Scientist: The target is an RRM domain of nucleolin from the golden hamster, Mesocricetus auratus: FNLFIGNLNPNKSVAELKVAISEPFAKNDLAVVDVRTGTNRKFGYVDFESAEDLEKALELTGLKVFGNEIKLEKPKG

The starting binder is this antibody Fv: VH: QVQLVQSGAEVKKPGASVKVSCKASGYTSISYFIHWVRQAPGQGLEWMGRILLLVSYPKYAPRLQDRVTMTRDTSTSTVYMELSSLRSEDTAVYYCARNSRKYRGLGYWGQGTTVTVSS VL: DVVMTQSPLSLPVTLGQPASISCKSSQSLVNIVGNNDLNWFQQRPGQSPRRLIYEASNRVSGVPDRFSGSGSGTDFTLKISRVEAEDVGVYYCMQDLQKPLTFGQGTRLEIK

A model of the two together, with the target as the first chain:
Amino acid sequence: FNLFIGNLNPNKSVAELKVAISEPFAKNDLAVVDVRTGTNRKFGYVDFESAEDLEKALELTGLKVFGNEIKLEKPKG
Amino acid sequence: QVQLVQSGAEVKKPGASVKVSCKASGYTSISYFIHWVRQAPGQGLEWMGRILLLVSYPKYAPRLQDRVTMTRDTSTSTVYMELSSLRSEDTAVYYCARNSRKYRGLGYWGQGTTVTVSS
Amino acid sequence: DVVMTQSPLSLPVTLGQPASISCKSSQSLVNIVGNNDLNWFQQRPGQSPRRLIYEASNRVSGVPDRFSGSGSGTDFTLKISRVEAEDVGVYYCMQDLQKPLTFGQGTRLEIK
Repeated sequence: FNLFIGNLNPNKSVAELKVAISEPFAKNDLAVVDVRTGTNRKFGYVDFESAEDLEKALELTGLKVFGNEIKLEKPKG
Repeated sequence: QVQLVQSGAEVKKPGASVKVSCKASGYTSISYFIHWVRQAPGQGLEWMGRILLLVSYPKYAPRLQDRVTMTRDTSTSTVYMELSSLRSEDTAVYYCARNSRKYRGLGYWGQGTTVTVSS
Repeated sequence: DVVMTQSPLSLPVTLGQPASISCKSSQSLVNIVGNNDLNWFQQRPGQSPRRLIYEASNRVSGVPDRFSGSGSGTDFTLKISRVEAEDVGVYYCMQDLQKPLTFGQGTRLEIK
């Protein structure tokens, strides 16, 4: 169960991004079980525990990570 | 193998506090909820709350929220549950549990910690 | 809070015979993707609980296929097609649609 996440800060490590991305979802009772980034760390994929949690995550707006408002989308298939 | 190992049995007097630990097997996937569930002798199961190991966001059952505190130590992969102002009805086995790989919630359970509150 | 009501609370069964446990919720457990947020647990004497079923009907890996879950909305059933001696214990339903998570009262399964 994954979503595309865009507008990440490329100057942060994967470990820093994982913690920072997990916080806004945890506030909304959603556990991020993994984060994987693209080669330049401007985007990545976020894994959730279930399809229900994935759909709840898509309903969230205005989430910020290191000052950037992140974009969440279903992966193109 | 996923394991949750809890601290040992406790005997307390009314009005005291108890702090129970739950150590996850020393593995790497740190973004999961640890839940606490208790069971009084001969009784059913009561969910007490949960905390995220990675980023300390506890949520408590409303019935207990004034007396329960959950904390974590990510360096040791350990979660703590503290219950204050103990009463005799708090005598129970306290379990920690976490999600399984395929579905959220209470997939793996600790062995339980018996807490006895007596005068 | 969502109230979970199990019946029967005590279930004596002859070895090799079927058993059926009912669980009713005070409100629908259908989530936003159309699944039912209903779980079944088994607690054998002296042991921690063990999850048998998630999302009303999905068997956890390693759970024998004699266990099956069914139901939707507010009415759910756990069935054991042929009870074995190792099935003795207390069975709980639990909803995880909303917090607090809530359990049924439990059904004690015994061999008569």

Where does it sit?

Colleague: The heavy chain covers a target helix and the adjoining loop, from V19 to V32, including the acidic D29. Its CDR-H3 and the light chain's CDR-L1 meet a largely acidic patch around target E49, E52, D53 and E55. Numbering is sequential along each chain. All structures and outcomes here are computed, not measured.

Scientist: Does D to N at light position 37 hurt binding?

Colleague: No, predicted binding is essentially unchanged. The CDR-L1 aspartate puts a negative charge near target E52, whereas asparagine hydrogen bonds to it. Heavy R101 also gains a salt bridge with target D47. These favorable-looking contacts don't explain the flat result, and the starting design remains the parent.

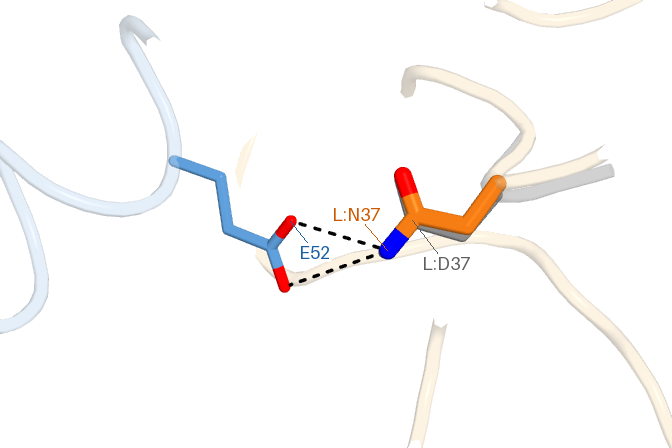
D to N at light position 37 beside target E52, with the old side chain gray, the new one orange and the target residue blue. These views use one predicted model apiece and draw its polar contacts as dashes; some don't hold up in repeat predictions, and the text doesn't count them.

Scientist: Is K to G at heavy position 102, with L to P at light position 101, worth synthesizing for tighter binding?

Colleague: Likely yes: it is predicted to bind better, and becomes the parent. In CDR-H3, the lysine only grazes target E49, and glycine grazes F1, E49 and S50. Light position 101 has no lasting target contact either way. Heavy L54 and K59 gain packing against target K18 and D29 respectively, while heavy R104 leaves E49 and light K99 loses its salt bridge to D29. Altered loop shape may be responsible, but neither change is isolated.

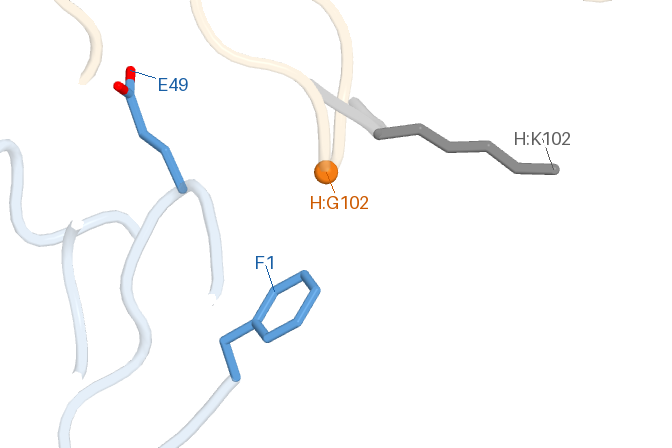
K to G at heavy position 102, with target F1 and E49.

Scientist: How would you classify L to Q at heavy position 52 plus V to M at heavy position 55?

Colleague: Strongly affinity-reducing, by prediction. In the parent's CDR-H2, L52 brushes target S22, A26 and A31, and V55 rests against V19 and E23. The variant cannot be placed reliably. Methionine may be too long to fit against the helix, but there are no new contacts to confirm that.

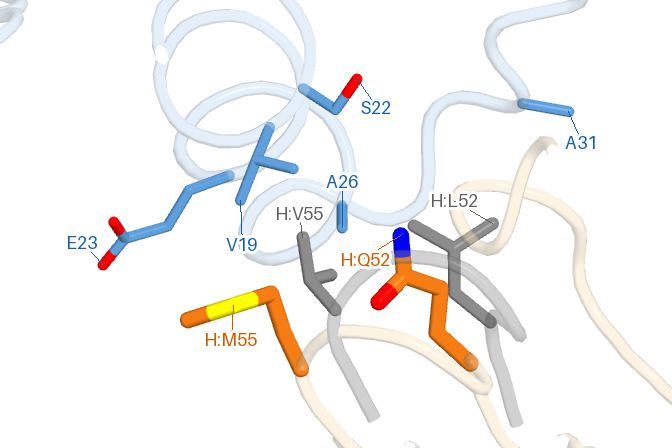
V to M at heavy position 55 and L to Q at 52, with target V19, S22, E23, A26 and A31.

Scientist: Where does F to L at heavy position 33, with R to N at heavy position 50, stand against the parent?

Colleague: Behind it in predicted binding. Heavy F33, in CDR-H1, spans target D29, L30 and A31, while leucine reaches only A31. Heavy R50 forms a salt bridge with D29 that asparagine cannot replace. Heavy L52 gains target A26, but heavy L54 loses K18 and heavy K59 loses D29. The weakened hold on D29 is a plausible cause.

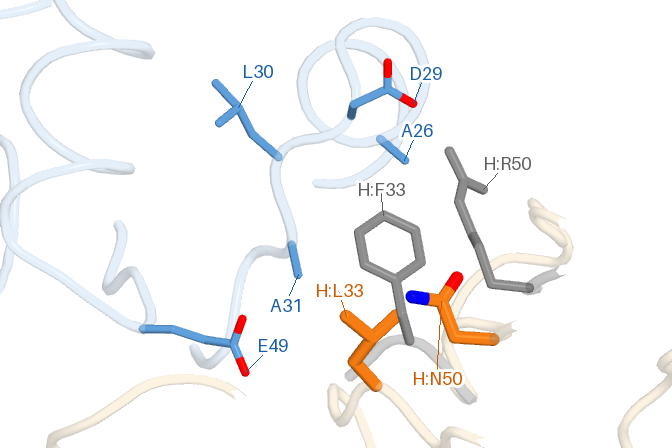
F to L at heavy position 33 and R to N at 50, with target A26, D29, L30, A31 and E49.

Scientist: Does F to L at heavy position 33 hurt when paired with Y to K at heavy position 103?

Colleague: Yes, it hurts modelled binding. Leucine again keeps only target A31, and either residue at heavy 103 merely skims E49. Some packing appears elsewhere, but heavy V55 and K59 lose theirs on target E23 and D29, and heavy N99 loses its hydrogen bond to E49. Both leucine variants suggest the broad aromatic ring matters, though neither isolates it.

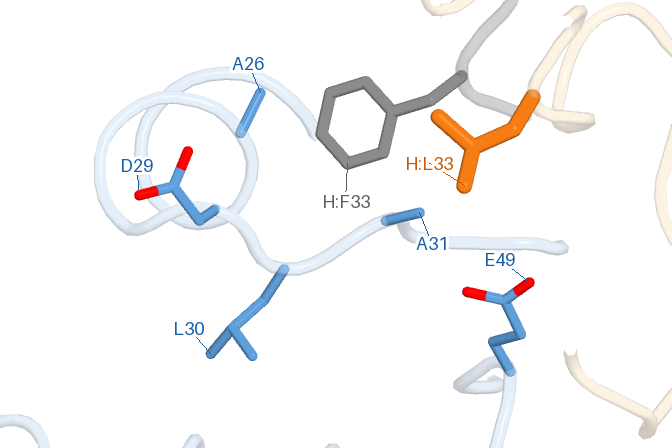
F to L at heavy position 33, with target A26, D29, L30, A31 and E49.

Scientist: Is N to T at light position 31, with K to E at light position 99, worth making?

Colleague: No, it is expected to bind far worse. In the parent, light N31 hydrogen bonds to target E52, and light K99, in CDR-L3, lies against D29. No dependable arrangement emerges for the variant. Glutamate may repel D29, and threonine may miss the hydrogen bond.

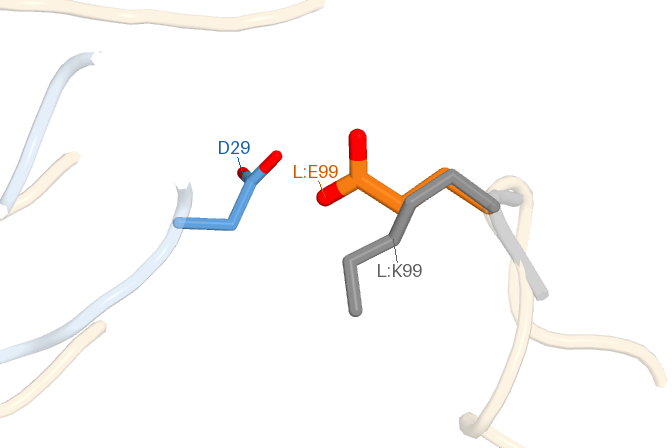
K to E at light position 99 near target D29, with the variant laid onto the parent's pose.

Scientist: What class does D to Y at light position 37 fall into?

Colleague: Affinity-reducing, as computed. Tyrosine removes the negative charge near target E52 but hardly touches that residue. Heavy R104 loses its salt bridge to E52, and heavy K59 and N99 lose packing on target D29 and E49. Since the similarly uncharged asparagine is tolerated, the ring's bulk is the likelier problem.

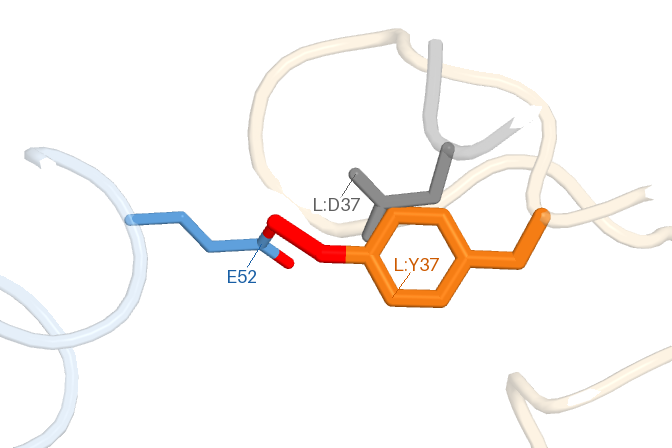
D to Y at light position 37, with target E52.

Scientist: How does N to D at heavy position 99, with G to R at heavy position 102, compare with the parent?

Colleague: Level with it in the predictions. Heavy N99 packs against target E49 and hydrogen bonds to it, while aspartate makes no stable contact. Heavy R102, however, adds a backbone hydrogen bond to E49, and heavy F33 and light V33 pick up target A26 and A51. Gains may offset losses, and the parent stays.

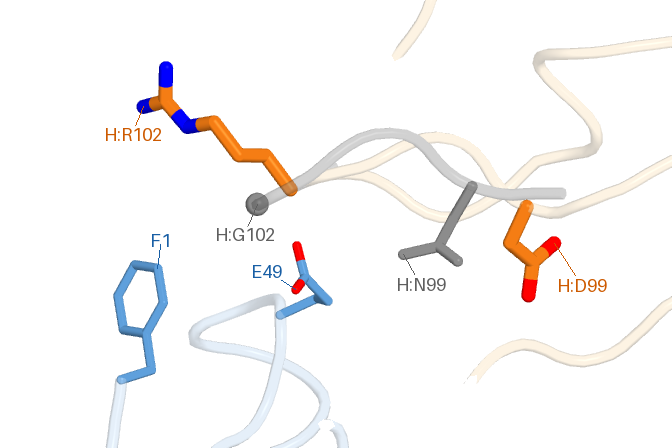
G to R at heavy position 102 and N to D at 99, with target F1 and E49.

Scientist: Does N to H at heavy position 99 hurt?

Colleague: No, computed binding is about the same. Histidine preserves both the packing and the hydrogen bond with target E49, so it seems a like-for-like polar replacement. Heavy G102 adds a backbone-to-backbone bond with E49 without evident benefit. The change is not kept.

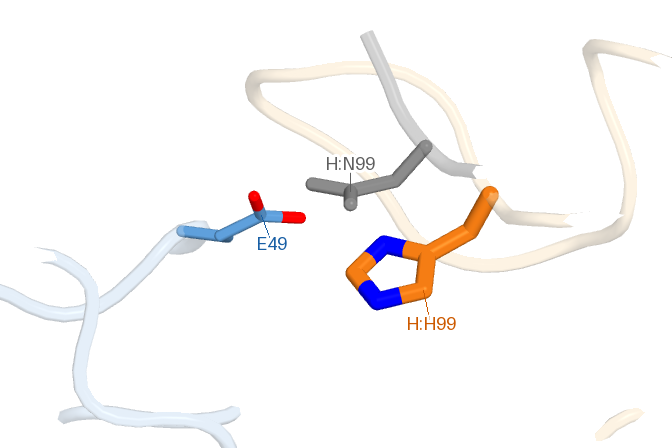
N to H at heavy position 99, with target E49.

Scientist: Is L to D at heavy position 52, with D to N at light position 37, worth synthesizing?

Colleague: Likely yes: predicted binding improves, and both changes enter the parent. Heavy D52 settles against target A26, which leucine only brushes, and light N37 replaces charge repulsion with a hydrogen bond to E52. Heavy F33 and light V33 gain target A26 and A51, while heavy L54 loses K18. The light change alone is neutral in the starting design, so the gain may come from heavy D52 or from the combination.

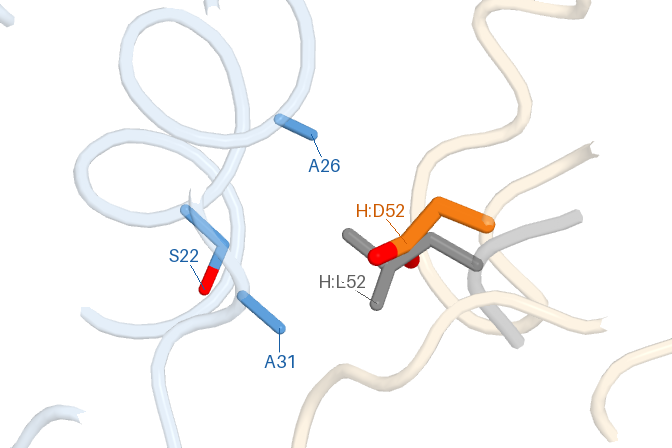
L to D at heavy position 52, with target S22, A26 and A31.

Scientist: How would you classify S to M at heavy position 31?

Colleague: Affinity-enhancing in the predictions, and it is carried forward. This CDR-H1 serine touches target V32 and shares a backbone hydrogen bond with it. Methionine keeps both contacts and also reaches A26 and A31, so its long nonpolar side chain probably covers a hydrophobic patch that serine cannot. Heavy V55 gains target A26 and heavy G102 a backbone bond to E49, while heavy Y57 leaves E23.

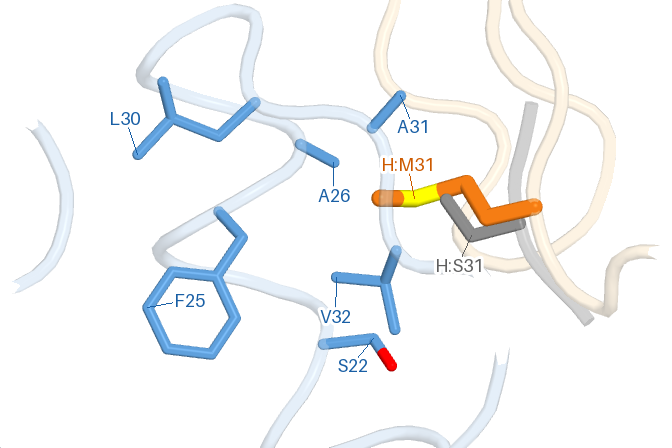
S to M at heavy position 31, with target S22, F25, A26, L30, A31 and V32.

Scientist: Where does M to G at heavy position 31, with N to D at heavy position 99, stand?

Colleague: Far behind the parent in modelled binding. Glycine gives up methionine's packing and backbone bond, just skimming target A31 and V32. Heavy S29 loses its bond to V32 and heavy V55 leaves A26, though heavy K59 gains packing on D29. Heavy N99 has only faint contacts in this parent, and aspartate has no steady ones. That points toward glycine as the main cost, without proving it.

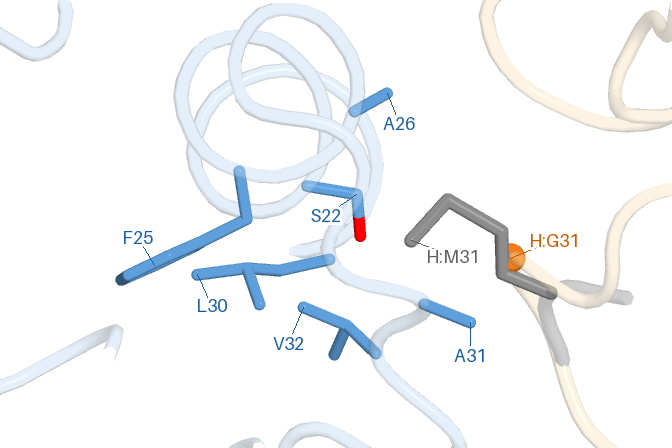
M to G at heavy position 31, with target S22, F25, A26, L30, A31 and V32.

Scientist: Does D to I at heavy position 52, with Y to F at heavy position 57, hurt?

Colleague: Yes, predicted binding falls sharply. Local packing actually grows: isoleucine presses on target A26, which aspartate only grazes in this parent, and phenylalanine adds E23 and A26 to tyrosine's contact with K27. But heavy S29 and M31 both lose hydrogen bonds to the target V32 backbone, and M31 leaves A31. A more hydrophobic CDR-H2 may draw CDR-H1 out of position.

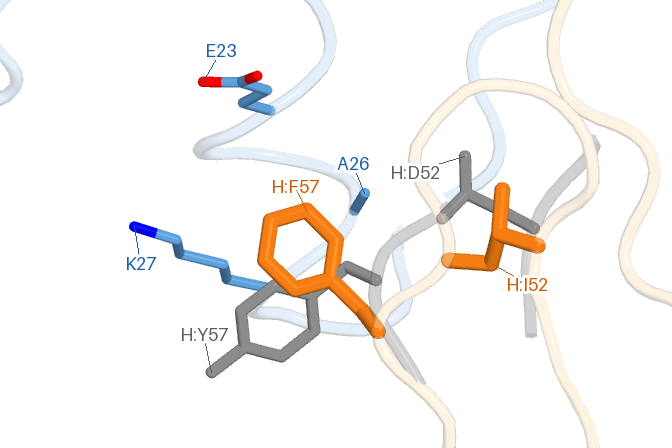
Y to F at heavy position 57 and D to I at 52, with target E23, A26 and K27.

Scientist: Is Y to E at heavy position 57, with R to H at heavy position 101, worth making?

Colleague: No, expected binding is much worse. In the parent, heavy Y57 leans on target K27, and heavy R101 lightly touches V33 and E49. The variant's placement is too uncertain to read contacts from. Both changes make the binder more negative, which may suit this acidic surface poorly.

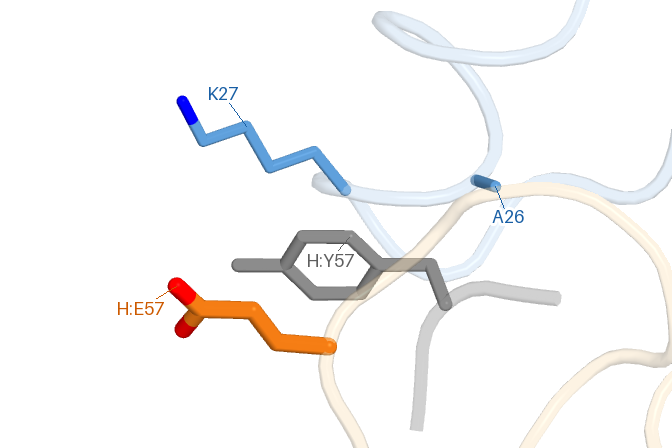
Y to E at heavy position 57, with target A26 and K27.

Scientist: How would you classify N to S at light position 36?

Colleague: Neutral for predicted affinity. Neither side chain at this CDR-L1 position consistently meets the target, which probably explains the indifference. The parent is retained.

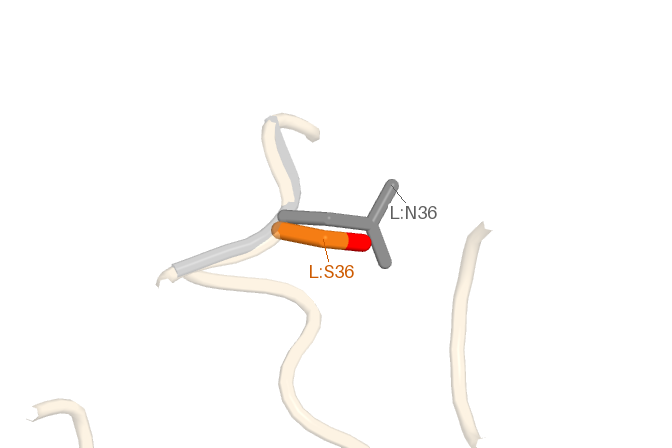
N to S at light position 36, with no target residue close enough to draw.

Scientist: Where does R to M at heavy position 50, with K to W at heavy position 59, stand?

Colleague: Far behind the parent, by prediction. Both original CDR-H2 residues form salt bridges with target D29, and they hydrogen bond to the backbone of A26 and K27 respectively. The variant finds no convincing position on the target. Its uncharged side chains cannot make those bridges, a likely reason, although their separate costs are unknown.

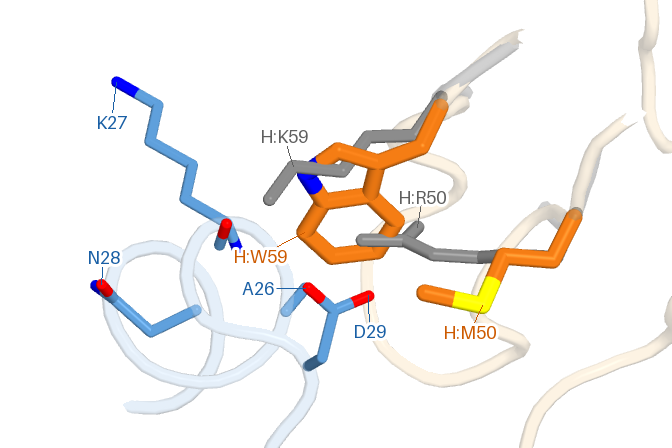
K to W at heavy position 59 and R to M at 50, laid onto the parent's pose, with target A26, K27, N28 and D29.

Scientist: Which design is best overall?

Colleague: The one carrying heavy M31, D52 and G102 with light N37 and P101: VH: QVQLVQSGAEVKKPGASVKVSCKASGYTSIMYFIHWVRQAPGQGLEWMGRIDLLVSYPKYAPRLQDRVTMTRDTSTSTVYMELSSLRSEDTAVYYCARNSRGYRGLGYWGQGTTVTVSS VL: DVVMTQSPLSLPVTLGQPASISCKSSQSLVNIVGNNNLNWFQQRPGQSPRRLIYEASNRVSGVPDRFSGSGSGTDFTLKISRVEAEDVGVYYCMQDLQKPPTFGQGTRLEIK

It is predicted to bind far better than the start, with moderate confidence in the modelled interface.

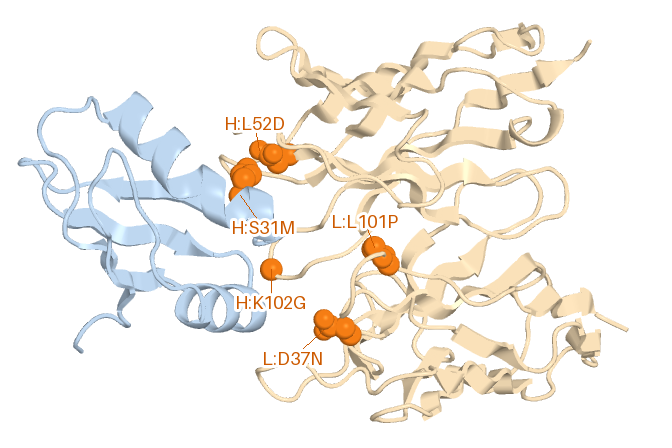
The final complex, with the target pale blue, the binder pale orange and side chains that differ from the start as orange spheres.

Scientist: What does this target want from a binder?

Colleague: The predictions favor a long nonpolar side chain at heavy 31 and an aromatic ring at heavy 33 over target A26 and A31, with CDR-H1 hydrogen bonded to the backbone of target V32 and V33. They favor positive charges around target D29, from heavy R50, heavy K59 and light K99. At target E52, they favor heavy R104 alongside small amides at light 31 and 37. Along the helix, the preferred set is heavy D52, V55 and Y57, while light 36 and heavy 99 appear more tolerant.

They disfavor stripping positive charge from around D29, a bulky ring at light 37, and extra hydrophobic packing that costs backbone hydrogen bonds. Many of these preferences rest on paired changes, and the clearest single predicted gain is methionine at heavy 31.